# Fitting a nanobody to a bacterial type III effector

A methionine lies on one helix of this type III effector from Pseudomonadota, offering a flexible, oily side chain to a binding partner. Around it are other hydrophobic residues, a loop proline and several charged groups.

Target sequence: MSSSVETLLFALNLMPEVVAFEQVQAVIEEHYDYTPTRFTNGSGDDMVVNEAGTNEGSCKIFAFAKLHKLTDEQTLACFGHFFRDHVLSNPEGDDHANIRTFMRHSLADVHFDGDALKPKAG

Starting nanobody: QWQLVESGGGLVQAGGSLRLSCTASGFTISNKYVGWYRQTAGNEREWVAFIGSSGGTLYADSVKGRFTISRDNAKNTVYLQMNSLKPEDTAVYYCAAPTRRRPGSFHWGQGTPVTVSS

Predicted structure:
Amino acid sequence: MSSSVETLLFALNLMPEVVAFEQVQAVIEEHYDYTPTRFTNGSGDDMVVNEAGTNEGSCKIFAFAKLHKLTDEQTLACFGHFFRDHVLSNPEGDDHANIRTFMRHSLADVHFDGDALKPKAG
Amino acid sequence: QWQLVESGGGLVQAGGSLRLSCTASGFTISNKYVGWYRQTAGNEREWVAFIGSSGGTLYADSVKGRFTISRDNAKNTVYLQMNSLKPEDTAVYYCAAPTRRRPGSFHWGQGTPVTVSS
Repeated sequence: MSSSVETLLFALNLMPEVVAFEQVQAVIEEHYDYTPTRFTNGSGDDMVVNEAGTNEGSCKIFAFAKLHKLTDEQTLACFGHFFRDHVLSNPEGDDHANIRTFMRHSLADVHFDGDALKPKAG
Repeated sequence: QWQLVESGGGLVQAGGSLRLSCTASGFTISNKYVGWYRQTAGNEREWVAFIGSSGGTLYADSVKGRFTISRDNAKNTVYLQMNSLKPEDTAVYYCAAPTRRRPGSFHWGQGTPVTVSS
């Protein structure tokens, strides 16, 4: 039986459109110890600064994406309906700043002040 | 200067096919996401399809299985192949790509009208 991390990574590679935000959050909670961590997303005047303990869904997803070296599309897929239904349906909206900024930049433009996710022992 | 230009729209009978093109000039759309949208009179724009920088695609439920989005980076162009067209697909079709100039800003084309007759 594959772990839920392996199952999620397989889905992100082959069928990213079926990945649910809640699935990703559950996989992260099951396999990682989370520490609220400051991170920035994007660069220049377009950068979003996320203080530790804010935007925790984004914090977890971006940290998970960096650990597993996800592509930008795989990273976006982790946001599930927030990306597919909210952001794509309202492209000039001002909600979900981290998703919208990420779409204009890349995972390489996401920087953490520390380790937000550490694999659980054993 | 910076433009997206849609082409390929027209009049087609139900069950037919059209291929829309979205060509960028003045900027590169390689490694950027591009979306197709459509709008009927008196309604808000409706998202239709998305293609990301790595080639990943998503479709609105109303077009899934009938429409295919693709990209040709050498031509700085994104395509929307529309098959099995229905009268409810009648709309002005727009492509859109984000800009780096301001948050929430997009480059939009002028639109290409598609009419599907019964």

Every structure here, and every gain, loss or lack of change, was estimated by computation rather than measured. Residues are numbered sequentially along each chain, not by an antibody scheme.

At the start, the nanobody's Tyr33, Trp47, Phe50 and Leu58 covered the target's Phe83, Leu88 and Met103. Its Tyr37, Phe106 and Trp108 gathered around target Pro91, while the backbone of its second binding loop, CDR2, hydrogen-bonded to target Glu73.

## 1. S53T, R100L and F106R

Together, these substitutions were predicted to be neutral. In CDR2, Thr53 kept the backbone bond to target Glu73, but the two CDR3 positions let go of target Arg104, Pro91 and Glu92. The nanobody shifted and found possibly compensating contacts, including a salt bridge from its Lys64 to target Glu17. The starting design remained the current lead.

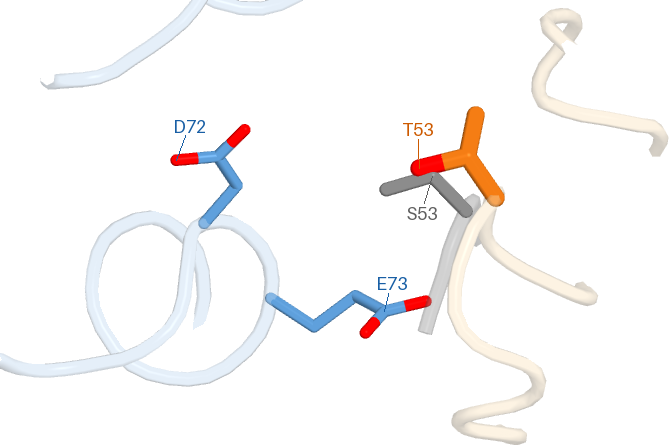
S53T, with the old side chain in gray, the new one in orange, and target Asp72 and Glu73 in blue. In every panel, a dashed line is a polar contact in that particular model; the text goes by what most predictions agree on, which may be fewer bonds.

## 2. L58I and R100A

This pair was predicted to be beneficial and became the current lead. In CDR2, Ile58 still rested on target Phe83 but left Arg84, while CDR3's Ala100 gave up a hydrogen bond to target Arg104. The benefit may have arisen elsewhere: binder Tyr33 gained a bond to the target's Glu73 backbone, and binder Lys64 paired with target Glu17.

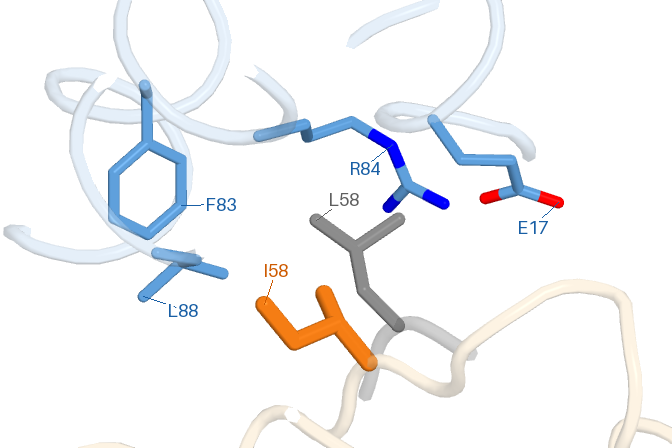
L58I with target Glu17, Phe83, Arg84 and Leu88.

## 3. F50P, P98S, G104N and S105L

The prediction was strongly deleterious, with no reliable binding arrangement. Previously, CDR2's Phe50 had touched target Leu88, while CDR3's Pro98 met target Met103 and its Ser105 bonded to target Glu92. Proline at 50 removed an aromatic ring and may have distorted the strand, though no substitution was tested alone.

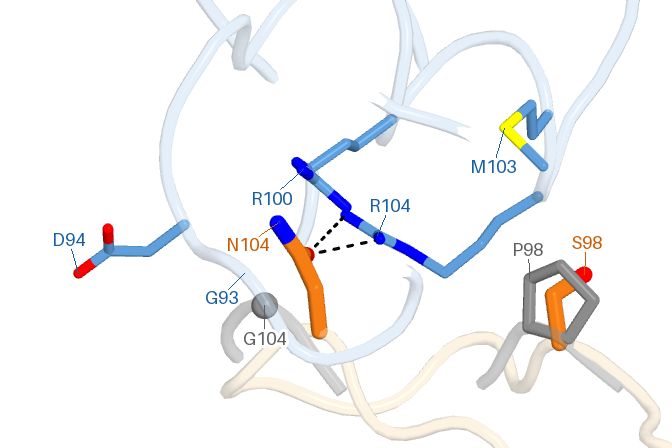
G104N and P98S near target Gly93, Met103 and Arg104.

## 4. P98A, A100L and F106R

These CDR3 substitutions were predicted to be strongly deleterious, and the nanobody could not be placed with confidence. Its Pro98 and Phe106 had lain against target Met103 and Pro91, respectively. Replacing both rings plausibly cost hydrophobic contact.

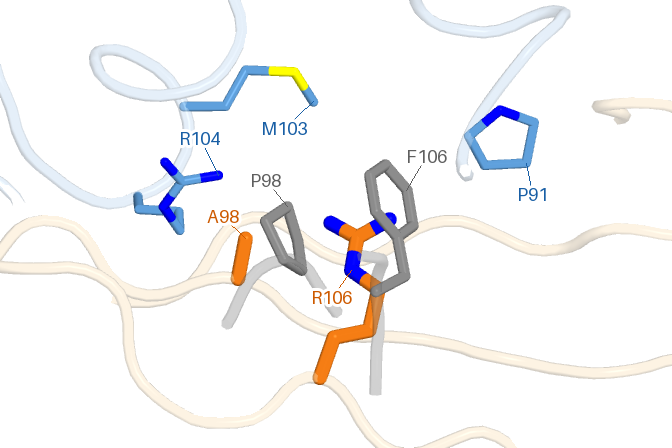
F106R and P98A laid onto the current lead's pose, beside target Pro91, Met103 and Arg104.

## 5. Y33K, G52V, S54G and G104P

A strongly deleterious effect was predicted, without a dependable pose. CDR1's Tyr33 had spanned target Glu73, Leu76 and Met103, and CDR2's Ser54 had bonded to that glutamate. Lysine lacks tyrosine's flat face, and replacing glycines in CDR2 and CDR3 may also have strained those loops.

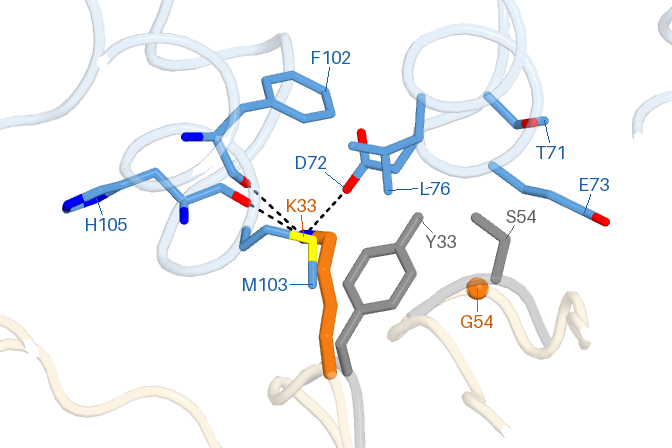
Y33K and S54G among target Glu73, Leu76 and Met103.

## 6. G52E, Y59S and S105I

This candidate was predicted to be highly deleterious and had no convincing pose. CDR2's Gly52 had sat just beside target Glu73, so a glutamate there may have brought crowding and repulsion. Binder Tyr59 had bonded through its backbone to target Arg84, and CDR3's Ser105 to target Glu92, a bond isoleucine's side chain cannot make.

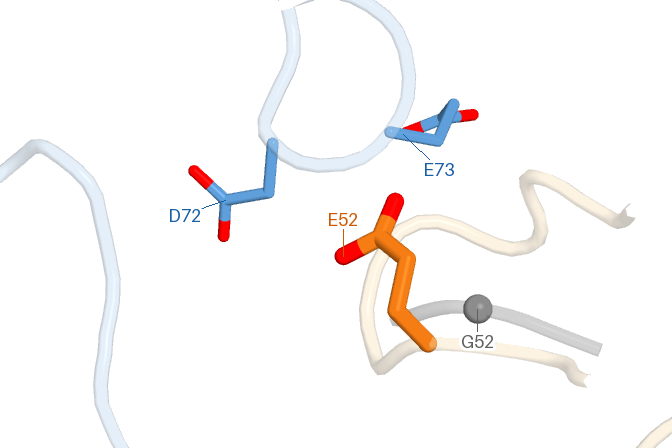
G52E beside target Asp72 and Glu73.

## 7. P98K and G104S

The two CDR3 substitutions were predicted to be strongly deleterious. Lys98 kept contact with target Met103 but brought a positive charge close to target Arg104. Although binder Ser104 bonded to that arginine, binder Tyr33 and Gly55 lost their bonds to target Glu73. Repulsion and lost bonds may have outweighed the gain.

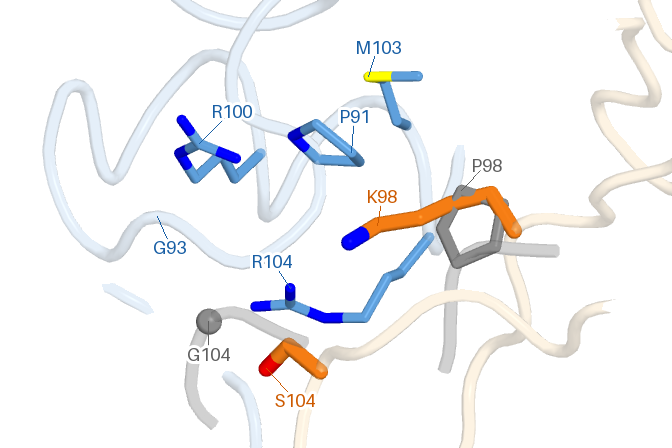
P98K and G104S near target Pro91, Met103 and Arg104.

## 8. S53T, P98A, T99R and A100I

In combination, these were predicted to be markedly deleterious. CDR2's Thr53 kept its backbone bond to target Glu73 but lost serine's bond to target Asp72. In CDR3, Ala98 only grazed target Met103, and the larger Arg99 and Ile100 added little contact. Binder Tyr33 also lost its bond to target Glu73.

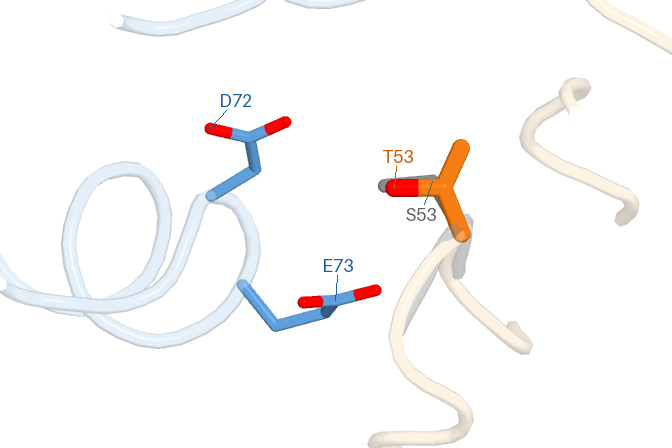
S53T next to target Asp72 and Glu73.

## 9. Y33N and G104Y

The predicted effect was strongly deleterious. CDR1's Asn33 bonded to the target's Met103 backbone but gave up tyrosine's broad contact with Glu73, Leu76 and Met103. CDR3's Tyr104 reached target Asp45, Asp46 and Arg104, while binder Ile58 left target Phe83. The new contacts apparently could not replace the hydrophobic ones.

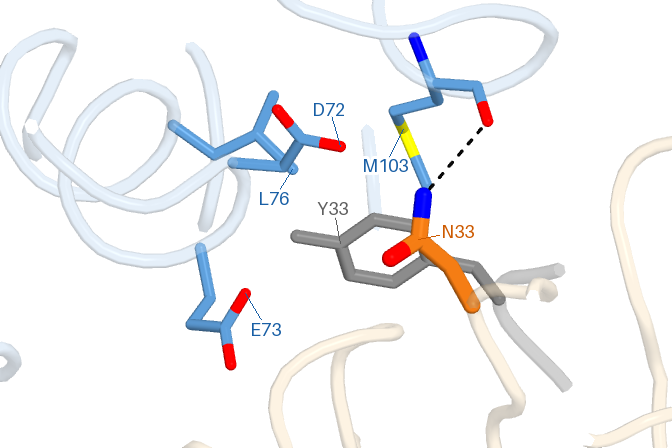
Y33N with target Glu73, Leu76 and Met103.

## 10. A100L and F106R

This CDR3 pair was predicted to be strongly deleterious, leaving no trustworthy pose. Ala100 had made little contact, whereas Phe106 had covered target Pro91. Yet Leu100 and Arg106 were tolerated in candidate 1, which differed only at positions 53 and 58, so their cost seemed to depend on context.

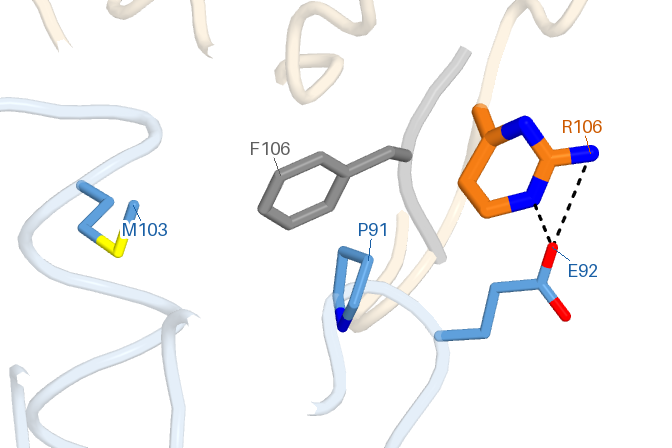
F106R near target Pro91, Glu92 and Met103.

## 11. Y33D, S54T and G55L

These substitutions were predicted to be severely deleterious, and no credible complex emerged. All three original residues, in CDR1 and CDR2, had hydrogen-bonded to target Glu73. Aspartate may have repelled that glutamate, while leucine may have disfavored a turn that glycine allowed.

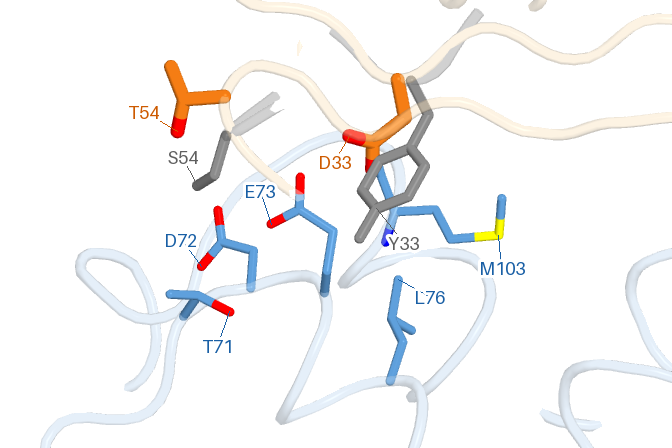
Y33D and S54T laid onto the current lead's pose, near target Glu73, Leu76 and Met103.

## 12. G52A, S54D, G104L and F106H

For this set, the prediction was strongly deleterious, with the pose unresolved. In CDR2, aspartate put a negative charge where Ser54 had bonded to target Glu73. In CDR3, histidine offered target Pro91 a more polar partner than Phe106. Either could have hurt, as could losing two flexible glycines.

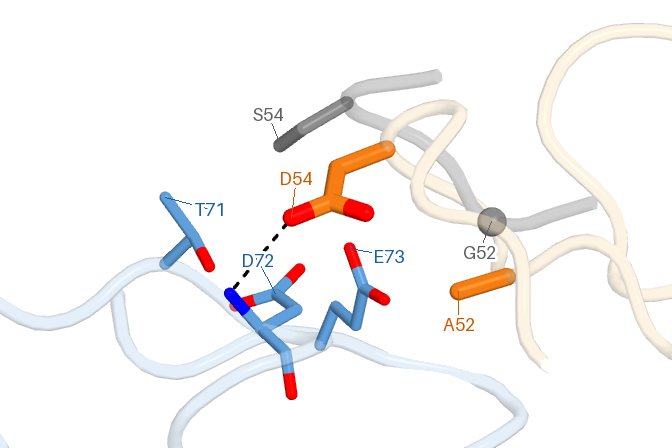
S54D and G52A beside target Thr71, Asp72 and Glu73.

## 13. F50Y, S54A, T99E and R102S

A beneficial effect was predicted, and all four substitutions entered the current lead. CDR2's Tyr50 reached target Met103 as well as Leu88, while Ala54 lost serine's bonds to target Glu73. CDR3's Glu99 and Ser102 made no lasting contact.

The pose shifted, moving binder Tyr33 from target Glu73 and Leu76 toward Arg104 and pairing binder Asp61 with target Arg84. The benefit could not be assigned to one substitution.

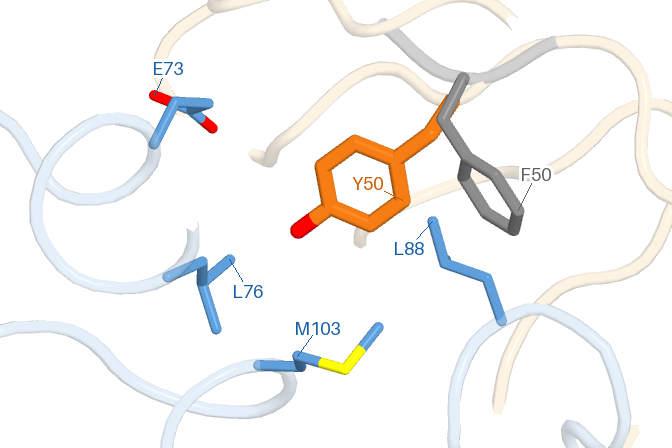
F50Y among target Glu73, Leu76, Leu88 and Met103.

## 14. P103E and F106W

Changing these CDR3 residues was predicted to be strongly deleterious. Trp106 kept phenylalanine's contacts, reached target Met103 and bonded to the target's Pro91 backbone. Binder Glu103 lost proline's slight contact with target Asp46 and Arg104, and the pose moved, breaking the salt bridge to target Arg84. These mixed changes did not explain so large a drop.

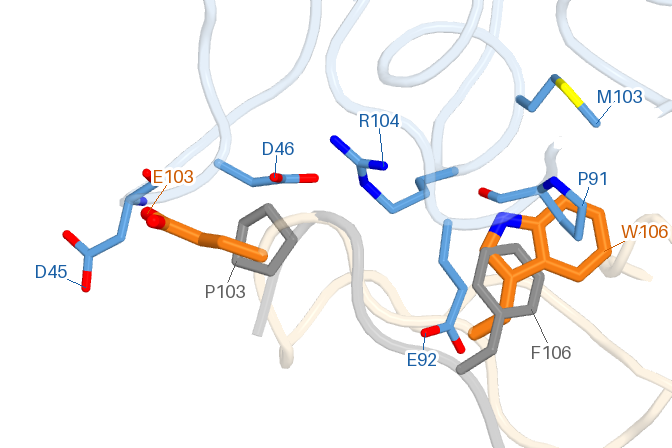
F106W and P103E with target Asp46, Pro91, Glu92 and Met103.

## 15. I29L, S53K and G56T

This trio was predicted to be beneficial and was carried forward. In CDR2, the long Lys53 reached the backbone of target Met103 and His105, where serine had only brushed the histidine. Thr56 turned glycine's faint contact with target Glu73 into backbone and side-chain hydrogen bonds. These gains plausibly outweighed losing the salt bridge to target Arg84. Position 29, in CDR1, stayed off the interface.

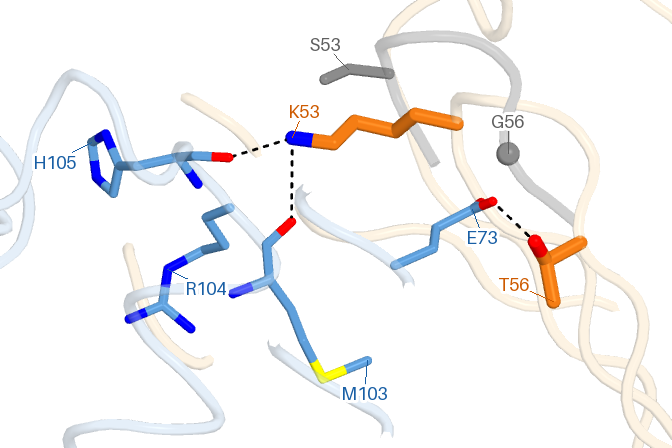
S53K and G56T with target Glu73, Met103, Arg104 and His105.

## 16. T56G, I58D, E99R and F106R

The candidate was predicted to be strongly deleterious, with no reliable placement. In CDR2, it removed the hydroxyl that had bonded to target Glu73 and put a charge where Ile58 had covered target Phe83 and Leu88. In CDR3, it replaced the ring on target Pro91. Burying charges against such oily surfaces was probably costly.

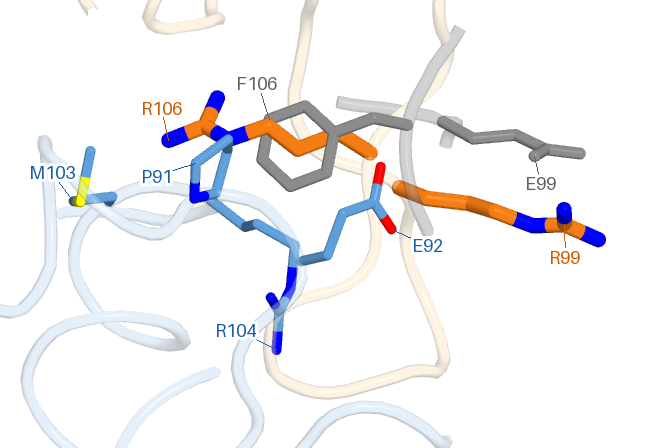
F106R and E99R near target Pro91, Glu92, Met103 and Arg104.

## 17. G104R and S105R

The two CDR3 arginines were predicted to be neutral and were not kept. Both original residues had only skimmed the target. Binder Arg104 found no steady partner, while binder Arg105 formed salt bridges with target Asp45 and Asp46 but approached the target's own Arg104. That repulsion, with contacts lost elsewhere, may have cancelled the gain.

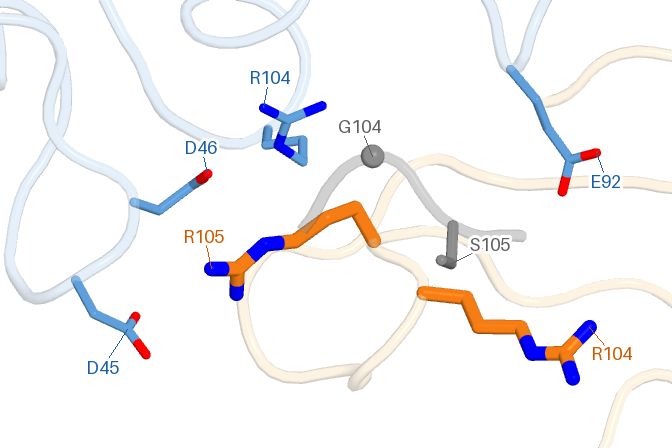
S105R and G104R near target Asp45, Asp46, Glu92 and Arg104.

## 18. Y50F and K53T

This CDR2 pair was predicted to be strongly deleterious. Phe50 touched the same residues as tyrosine, but Thr53 traded lysine's bonds to target Met103 and His105 for a backbone bond to target Glu73. Binder Thr56 also lost its bonds to that glutamate. The contacts pointed toward position 53, though neither substitution was isolated.

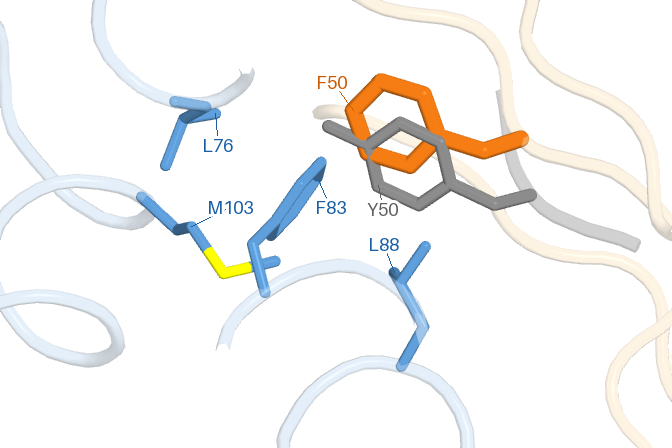
Y50F among target Leu76, Phe83, Leu88 and Met103.

## What the predictions favored

Candidate 15 was the best overall, predicted to be far better than the start and modelled with a confident interface. It carried I29L, F50Y, S53K, S54A, G56T, L58I, T99E, R100A and R102S.

Its sequence: QWQLVESGGGLVQAGGSLRLSCTASGFTLSNKYVGWYRQTAGNEREWVAYIGKAGTTIYADSVKGRFTISRDNAKNTVYLQMNSLKPEDTAVYYCAAPEARSPGSFHWGQGTPVTVSS

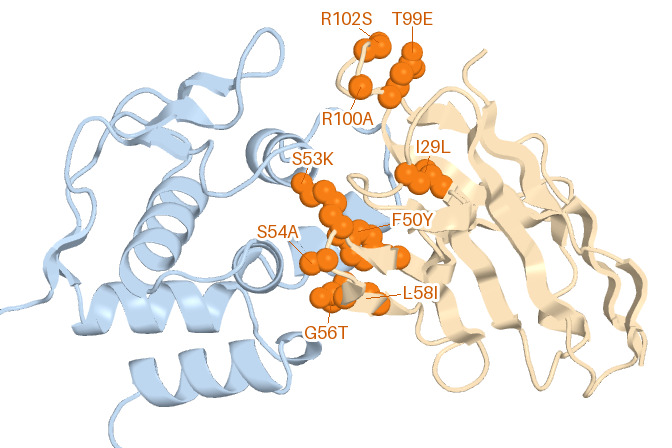
The final complex, with the target pale blue, the nanobody pale orange and the substituted side chains as orange spheres.

The predictions favored hydrophobic cover for the target's Phe83, Leu88 and Met103, supplied by aromatics at binder positions 33, 47 and 50 and isoleucine at 58. A second aromatic group, binder Tyr37, Phe106 and Trp108, enclosed target Pro91. In CDR2, they favored a long hydrogen-bond donor at 53 to reach the target backbone, and a small hydroxyl-bearing residue at 56 for target Glu73.

They generally disfavored candidates that put charged or small polar residues at binder positions 33, 58 or 106, replaced binder Pro98, or placed acids beside target Glu73. Because substitutions always came in groups, these preferences remained inferences. Extra contacts near target Asp45 and Asp46 came with no net predicted benefit, and the favored design combined intact hydrophobic cover with well-placed CDR2 hydrogen bonds.